A tyrosine sits on a loop of a bacterial DUF1801 domain-containing protein, with a lysine beside it and a methionine close by. That protein is our target, and the binder is a nanobody. Every structure here, and every gain, loss or tie, is a computed estimate rather than a measurement.

Target: MQEFKADNIDQYIALFSPEVQKRLSEIREMVHEQVPGVEETIKYNMPTFFLQGNLLHFAAYKNHIAMYPAPGGDSALAKEIEPYIKGKSTLQFPLKNDLPYDLIRKIIIALVRDHKSRHQIKNQVS

Starting nanobody: QVQLVESGGGLVQAGGSLRLSCAASGSTEDIFGFGWYRQAPGKQRELVAAIIGDDDTYYADSVKGRFTLSRDNAKNTVYLQMNSLKPEDTAVYYCNVMSSNGYWGQGTQVTVSS

In silico complex, binder last:
Amino acid sequence: MQEFKADNIDQYIALFSPEVQKRLSEIREMVHEQVPGVEETIKYNMPTFFLQGNLLHFAAYKNHIAMYPAPGGDSALAKEIEPYIKGKSTLQFPLKNDLPYDLIRKIIIALVRDHKSRHQIKNQVS
Amino acid sequence: QVQLVESGGGLVQAGGSLRLSCAASGSTEDIFGFGWYRQAPGKQRELVAAIIGDDDTYYADSVKGRFTLSRDNAKNTVYLQMNSLKPEDTAVYYCNVMSSNGYWGQGTQVTVSS
Repeated sequence: MQEFKADNIDQYIALFSPEVQKRLSEIREMVHEQVPGVEETIKYNMPTFFLQGNLLHFAAYKNHIAMYPAPGGDSALAKEIEPYIKGKSTLQFPLKNDLPYDLIRKIIIALVRDHKSRHQIKNQVS
Repeated sequence: QVQLVESGGGLVQAGGSLRLSCAASGSTEDIFGFGWYRQAPGKQRELVAAIIGDDDTYYADSVKGRFTLSRDNAKNTVYLQMNSLKPEDTAVYYCNVMSSNGYWGQGTQVTVSS
């Protein structure tokens, strides 16, 4: 994996077709909307949002967009995201379908909650 | 918190093979991938190979075709099969866990003699 492929999210998005660029940009906008003050970076050669640690990652692939990690906790949300779960801690959204924007917004909110809880637990243990 | 145990390094002649492993334990629920990095003396740490999710793999150009990643999700373990080793592969190899916090192993030395 060559690091000069994308140094930031703008460059990353520019690598894809207009239809994929639109979806990537919409996810990017939703994260900024839900998480004021979040920072952008590239980790593992993919778009990463950072807020006192890696909050979430997303990437475009041939036939889907992936988000990492999958949120935990809420049993209602777990039911809604089940069709999109792949493997361990991965969500996949097929490009042949529209993105489920309301669901993705719920996912972002849950990931923020998980992230804050993980930092509190980490601080208490250390 | 996550503990990483790296193994499989050592001394090998050019053209030989080694298999590195990295096992993660502890709070592993949010691990979605693994990366192998290496650092030779006087050089910056560089990404060698990564596996994201079940089967999305990436390789540096310098190791493509010679190194192969595999992952055992049940054991939270990643393996790096290194074939056709060259003296320029000599480095400390670090496992990196892809998660919300990100964790690094202590490193394992690989030395390739000509």

The tyrosine is target Tyr44. Numbering runs sequentially along each chain, with no antibody scheme. Each candidate mutates the baseline, meaning the best nanobody so far.

## G53P

Gly53, in the binder's CDR2 loop, only grazes target Thr90. With proline there, predicted affinity falls. No reliable pose emerges, so contacts cannot explain why, though the loop may need glycine's small size or flexibility.

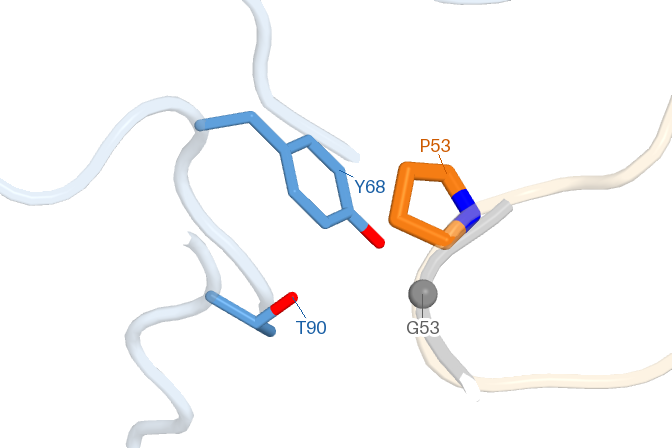
G53P near target Tyr68 and Thr90, with the old residue gray, the new one orange and the target blue. Throughout, dashed lines are the polar contacts of just the one model drawn; only those that persist from model to model count as bonds in the text.

## Y58V

Tyr58 in CDR2 rests against target Met1. Swapping it for valine leaves predicted affinity about level, and the baseline stays. Valine just brushes target Tyr61, while binder Asp55 gains a salt bridge to target Lys86. The original ring appears dispensable.

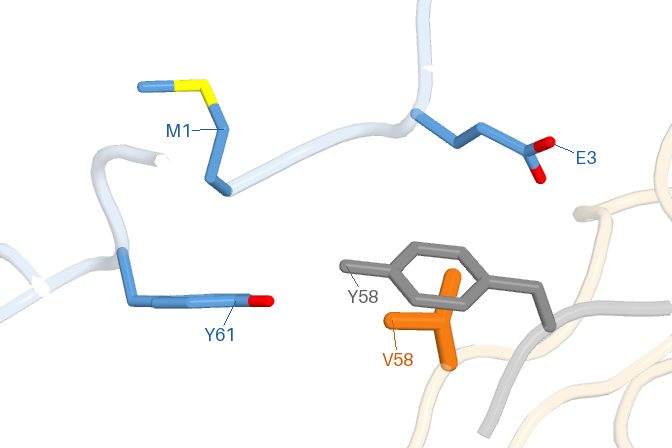
Y58V with target Met1, Glu3 and Tyr61.

## M98E

Met98 in CDR3 lies against target Tyr44. The predicted effect of glutamate is positive, making this the baseline.

Glu98 keeps that contact, forms a salt bridge with target Lys43, hydrogen-bonds to target Asn54 and touches target His57. An acid probably suits this spot because its carbon stem can meet the ring while its tip pairs with polar neighbors.

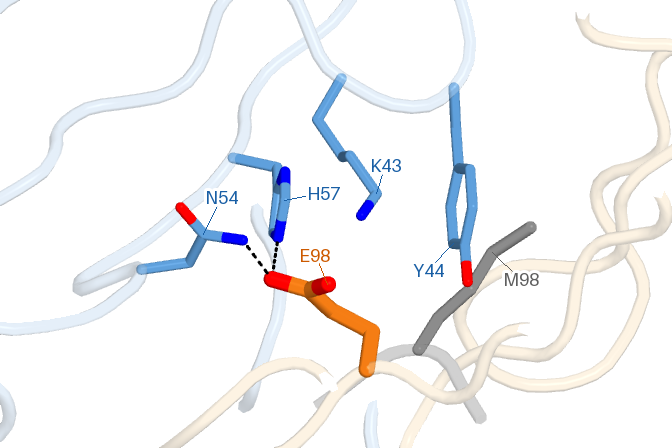
M98E among target Lys43, Tyr44, Asn54 and His57.

## S100Y

Ser100 in CDR3 touches Arg118 on a target helix. The tyrosine version is expected to be a stronger binder and is carried forward. Tyr100 reaches target His115 as well as Arg118, and a backbone hydrogen bond to target Asn54, lost with M98E, returns. The broad ring plausibly covers the helix better.

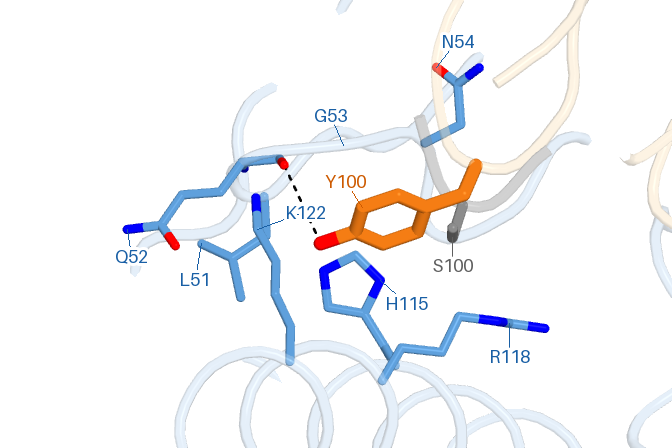
S100Y near target Asn54, His115, Arg118 and Lys122.

## D54W

Asp54 in CDR2 sits against target Gly87, hydrogen-bonding to target Thr90 and the Lys88 backbone. Tryptophan lowers predicted affinity. It retains the Gly87 contact and its own backbone bond to Thr90, but loses the other hydrogen bonds. This target loop seems to prefer a compact acceptor over bulk.

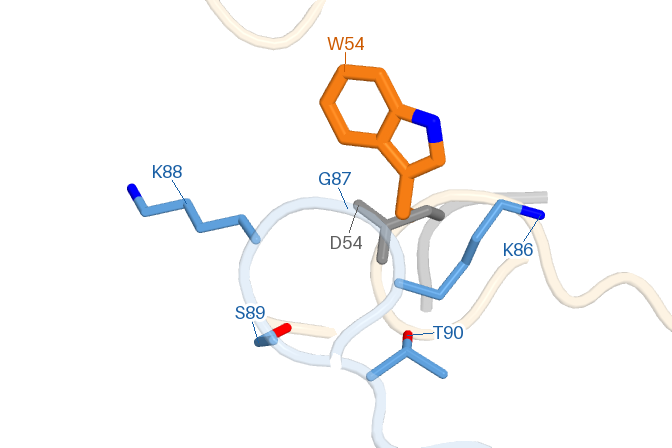
D54W beside the target loop from Lys86 to Thr90.

## F32V+D56W

Phe32 in CDR1 contacts target His57 and Tyr68, while Asp56 in CDR2 touches target Tyr61 and hydrogen-bonds to Tyr68. Together, the mutations have a negative predicted effect.

Val32 meets target Pro69, and Trp56 spreads across a patch including target Met46 and Tyr61. But the nanobody shifts, and its Gly35, Tyr37 and Asn96 lose contacts with target Tyr44. That displacement may be the cost, though neither mutation can be blamed alone.

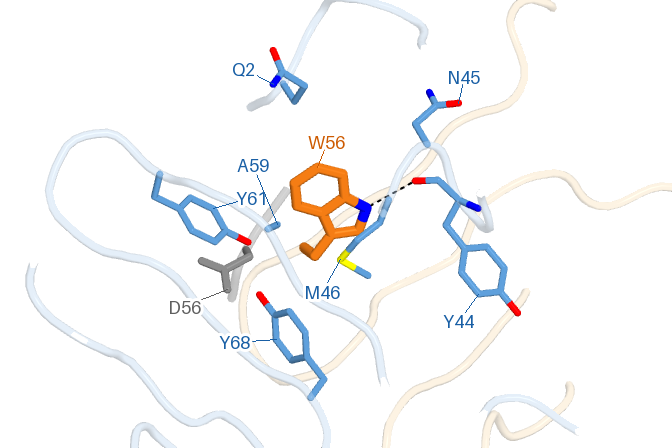
D56W with target Tyr44, Asn45, Met46, Tyr61 and Tyr68.

## E98K

Binder Glu98 pairs with target Lys43 and contacts target Tyr44 and Asn54. Reversing its charge makes predicted affinity fall sharply. The pose is too uncertain to read, but repulsion from Lys43 would fit both this loss and glutamate's earlier gain.

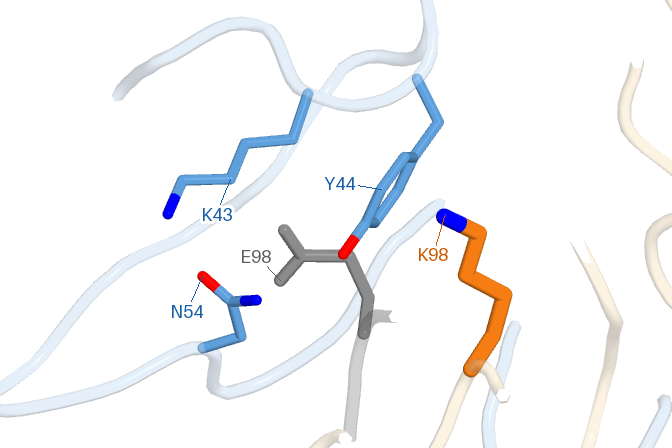
E98K with target Lys43, Tyr44 and Asn54.

## A50V+V97A

Ala50 in CDR2 nestles against target Tyr44, which Val97 in CDR3 only skims. This candidate is expected to be a much weaker binder. Val50 hardly meets the ring, Ala97 has no lasting contact, and binder Asp54 loses contacts with target Gly87 and Lys88. Either mutation might disturb how the loops sit.

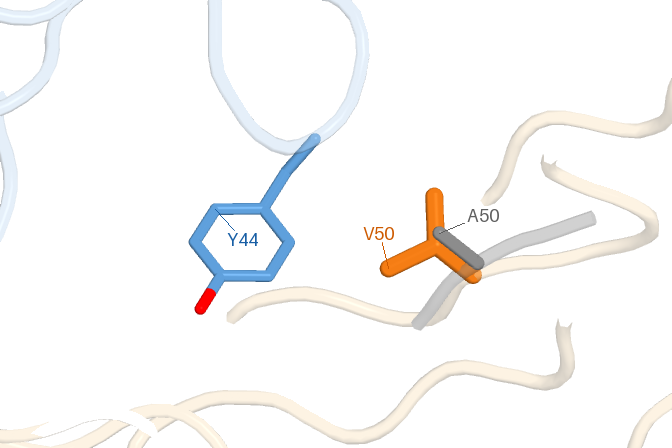
A50V next to target Tyr44.

## Y100R

Binder Tyr100 lies on target His115 and Arg118, with a backbone bond to target Asn54. Predicted affinity drops with arginine. It finds a salt bridge to target Asp114, but gives up His115 and the backbone bond, and brings positive charge close to Arg118. Those costs probably outweigh the new pairing.

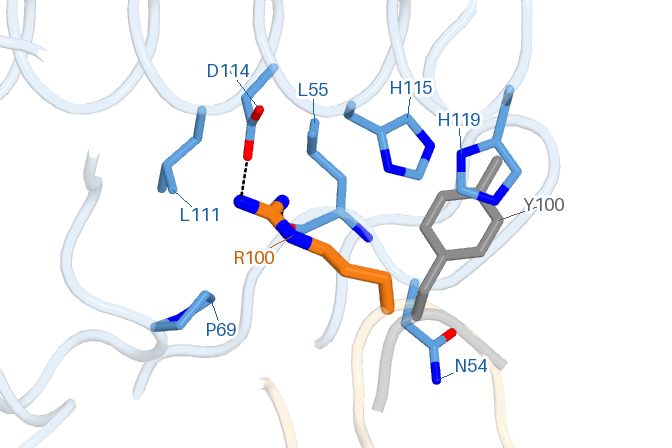
Y100R near target Asn54, Asp114, His115 and His119.

## I52W

Ile52 in CDR2 fits among target Tyr44, Met46 and Tyr68. For tryptophan, the predicted effect is strongly negative. It touches the same residues, yet binder Tyr58 loses target Asn45 and binder Tyr100 loses target His115. The large ring may wedge the surfaces apart.

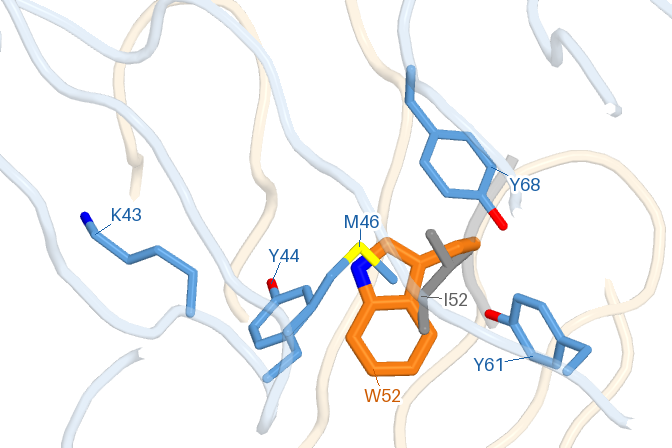
I52W among target Tyr44, Met46 and Tyr68.

## I52T+E98K

Binder Ile52 occupies that hydrophobic patch, and binder Glu98 bridges to target Lys43. Changing both sends predicted affinity far down, with no dependable pose. E98K was very damaging alone, so threonine's share is unknown.

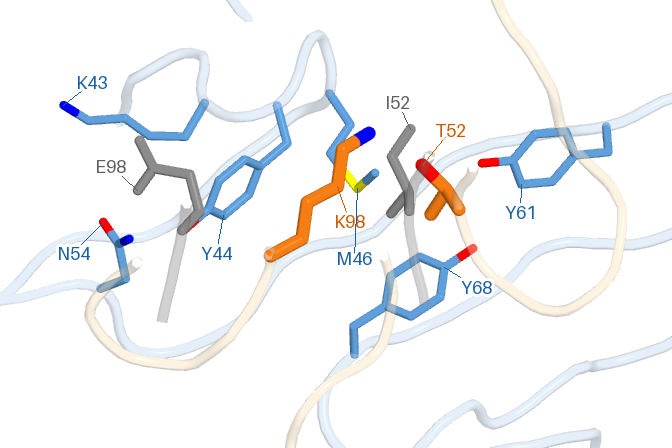
I52T+E98K with target Lys43, Tyr44, Met46, Asn54 and Tyr68.

## F32H

Binder Phe32 leans on target His57 and Tyr68. The predicted effect of histidine is roughly neutral, so phenylalanine stays. His32 hydrogen-bonds to His57 and touches target Pro69, apparently an even trade for the old packing.

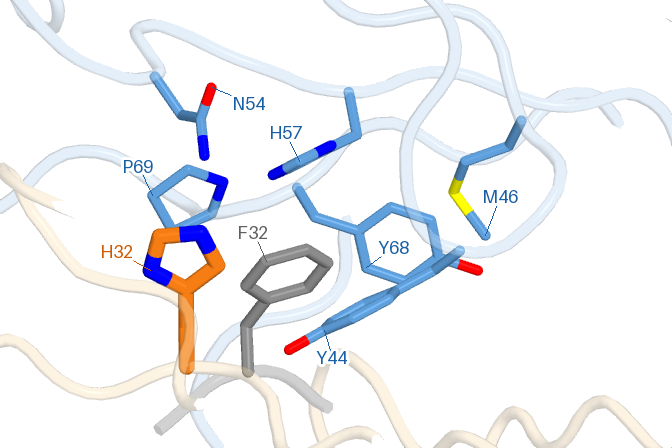
F32H near target His57, Tyr68 and Pro69.

## I52L

Binder Ile52, against target Tyr44, Met46 and Tyr68, becomes its isomer leucine. A weaker binder is expected. Those partners remain, but hydrogen bonds vanish between binder Gly35 and Tyr44, and between binder Asp54 and target Thr90. Taken with tryptophan, this suggests that shape matters here as well as size.

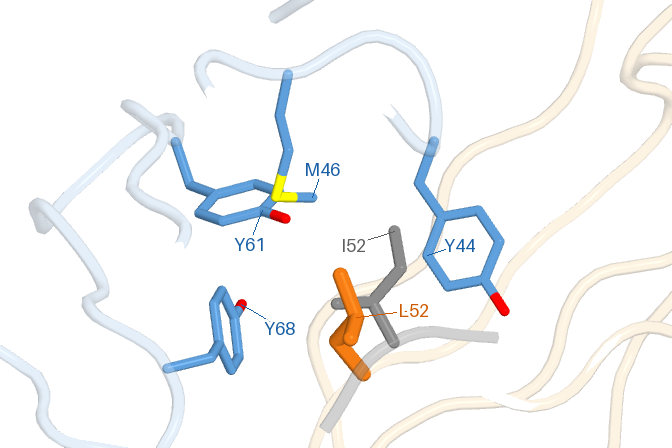
I52L among target Tyr44, Met46, Tyr61 and Tyr68.

## Y58R+G102D

Binder Tyr58 now touches target Asn45, while Gly102 in CDR3 has no regular partner. Predicted affinity rises, and both mutations join the baseline.

Arg58 lies along target Tyr44 and Met46, hydrogen-bonding to the Tyr44 backbone and target Tyr61. Asp102 adds a salt bridge to target Lys43 and a hydrogen bond to target Asn54. Arginine's reach and aspartate's charge both look useful, but their contributions cannot be separated.

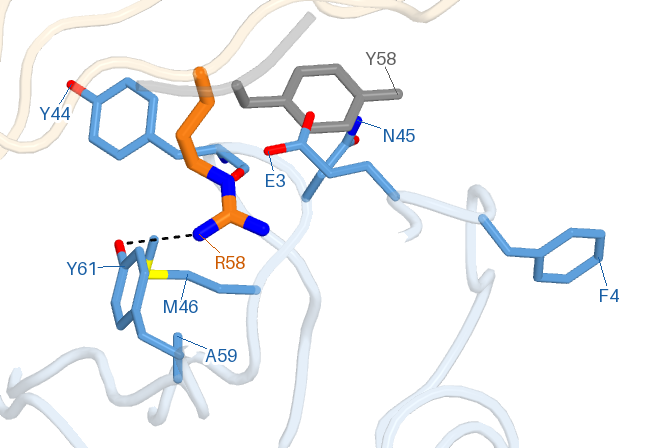
Y58R with target Tyr44, Asn45, Met46 and Tyr61.

## F32L+Y59K

Binder Phe32 contacts target His57, Tyr68 and Pro69, and Tyr59 in CDR2 makes no consistent contact. The pair's predicted effect is positive, and both are kept.

Leu32 holds on to Tyr68 and Pro69, Lys59 finds no stable partner, and binder Asp54 gains a hydrogen bond to target Ser89. These modest changes do not clearly explain the gain or show which mutation supplies it.

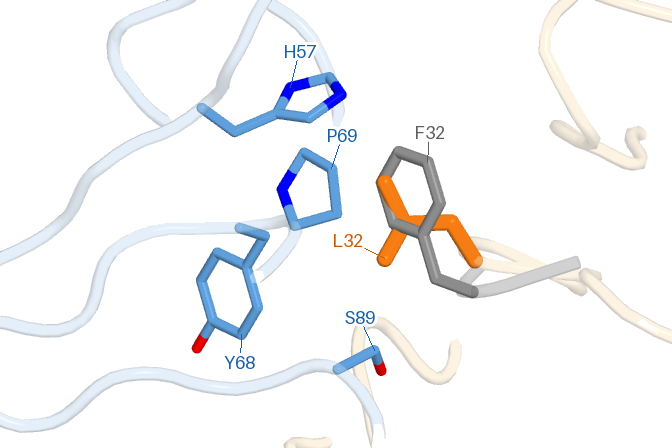
F32L near target His57, Tyr68, Pro69 and Ser89.

## G53D+N96G

Binder Gly53 lightly brushes target Tyr68, Ser89 and Thr90, while Asn96 in CDR3 hydrogen-bonds to target Lys43 and Tyr44. Predicted affinity falls steeply.

Asp53 bonds to the target backbone from Lys88 to Thr90. However, Gly96 has no steady partner, and binder Leu32 loses target Tyr68 and Pro69. The new bonds apparently cannot repay those losses, whichever mutation matters more.

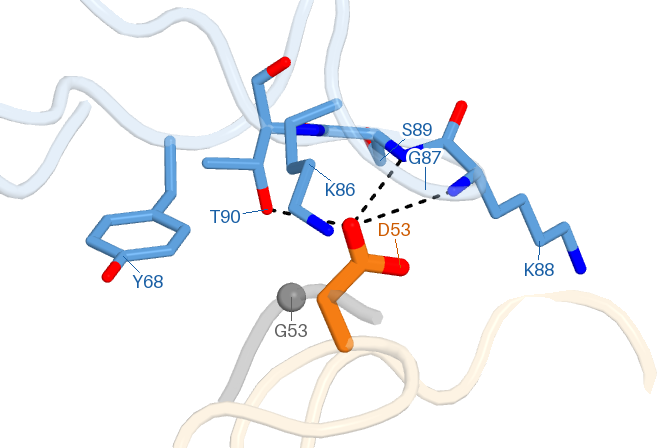
G53D beside target Tyr68, Lys88, Ser89 and Thr90.

## G33W

Gly33 in CDR1 makes only glancing contact with target Tyr44. With tryptophan, the nanobody is expected to bind far more weakly. Trp33 reaches target Tyr44, Met46 and Tyr68, but the pose moves and binder Ile52 loses Tyr44 and Met46. The ring seems to compete for a patch that is already filled.

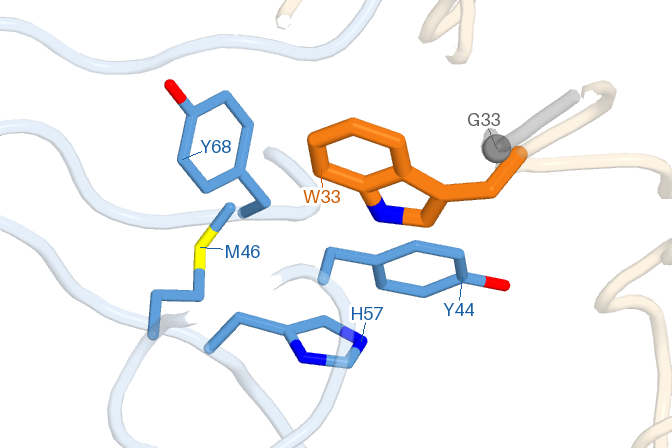
G33W among target Tyr44, Met46, His57 and Tyr68.

## G53N+D54E

Binder Gly53 skims the target, while its neighbor Asp54 hydrogen-bonds along target Lys88, Ser89 and Thr90. The predicted effect is negative. Asn53 bonds to Ser89 and Thr90, but Glu54 makes no persistent contact. The longer acid may not fit, or Asn53 may displace it.

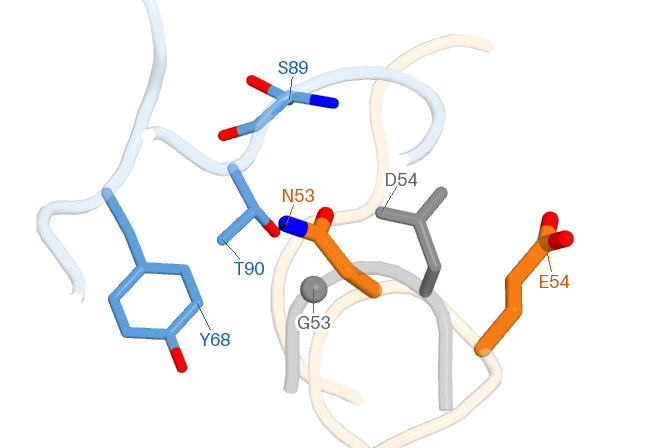
G53N+D54E near target Tyr68, Ser89 and Thr90, with the old binder overlaid on the new pose.

## G53L

Binder Gly53, just within reach of target Tyr68, Ser89 and Thr90, becomes leucine. Predicted affinity plunges. Leu53 presses on Tyr68 and Ser89, while binder Asp54 loses contacts with target Gly87 and Lys88. Every candidate replacing this glycine fares worse, suggesting that a side chain here upsets its neighbors' fit.

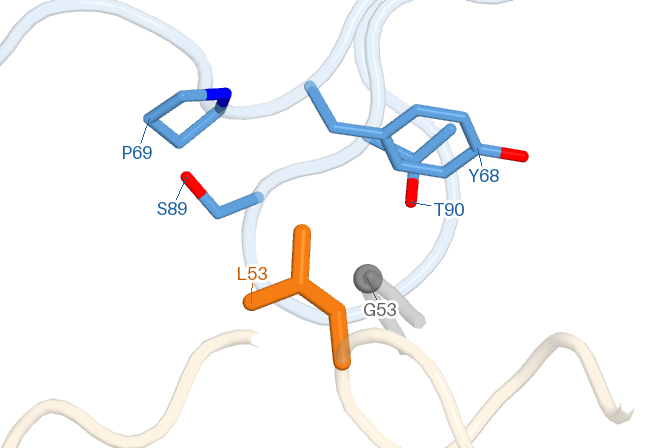
G53L near target Tyr68, Pro69, Ser89 and Thr90.

## What this target wants

The best design carries F32L+Y58R+Y59K+M98E+S100Y+G102D and is expected to be a much stronger binder than the start.

Final nanobody: QVQLVESGGGLVQAGGSLRLSCAASGSTEDILGFGWYRQAPGKQRELVAAIIGDDDTRKADSVKGRFTLSRDNAKNTVYLQMNSLKPEDTAVYYCNVESYNDYWGQGTQVTVSS

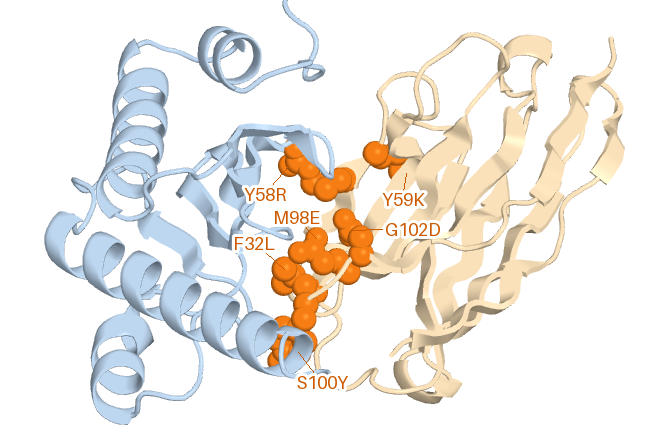
The final complex, with the target pale blue, the binder pale orange and the mutated side chains as orange spheres.

The predictions favor a binder that surrounds target Tyr44. Framework residues Tyr37 and Leu47 join binder Ala50 against it, while binder Ile52 also spans target Met46 and Tyr68. Isoleucine is preferred there over leucine or tryptophan.

Around that core, they favor well-placed polar groups. Binder Glu98 has the clearest support, facing the target's Lys43, Asn54 and His57 region, although binder Asp102 holds the Lys43 salt bridge in the final model. Binder Asp54 grips the target loop from Gly87 to Thr90, binder Asn96 bonds to Lys43 and Tyr44, and binder Tyr100 covers target Arg118. The binder's Arg58, Asp102, Leu32 and Lys59 are supported only as parts of paired mutations.

The predictions disfavor positive charge at binder positions 98 and 100, bulky rings at 33, 52 and 54, and replacing Gly53. On this surface, extra contacts tend not to pay when they disturb the packing around target Tyr44 or the hydrogen bonds of binder Asp54.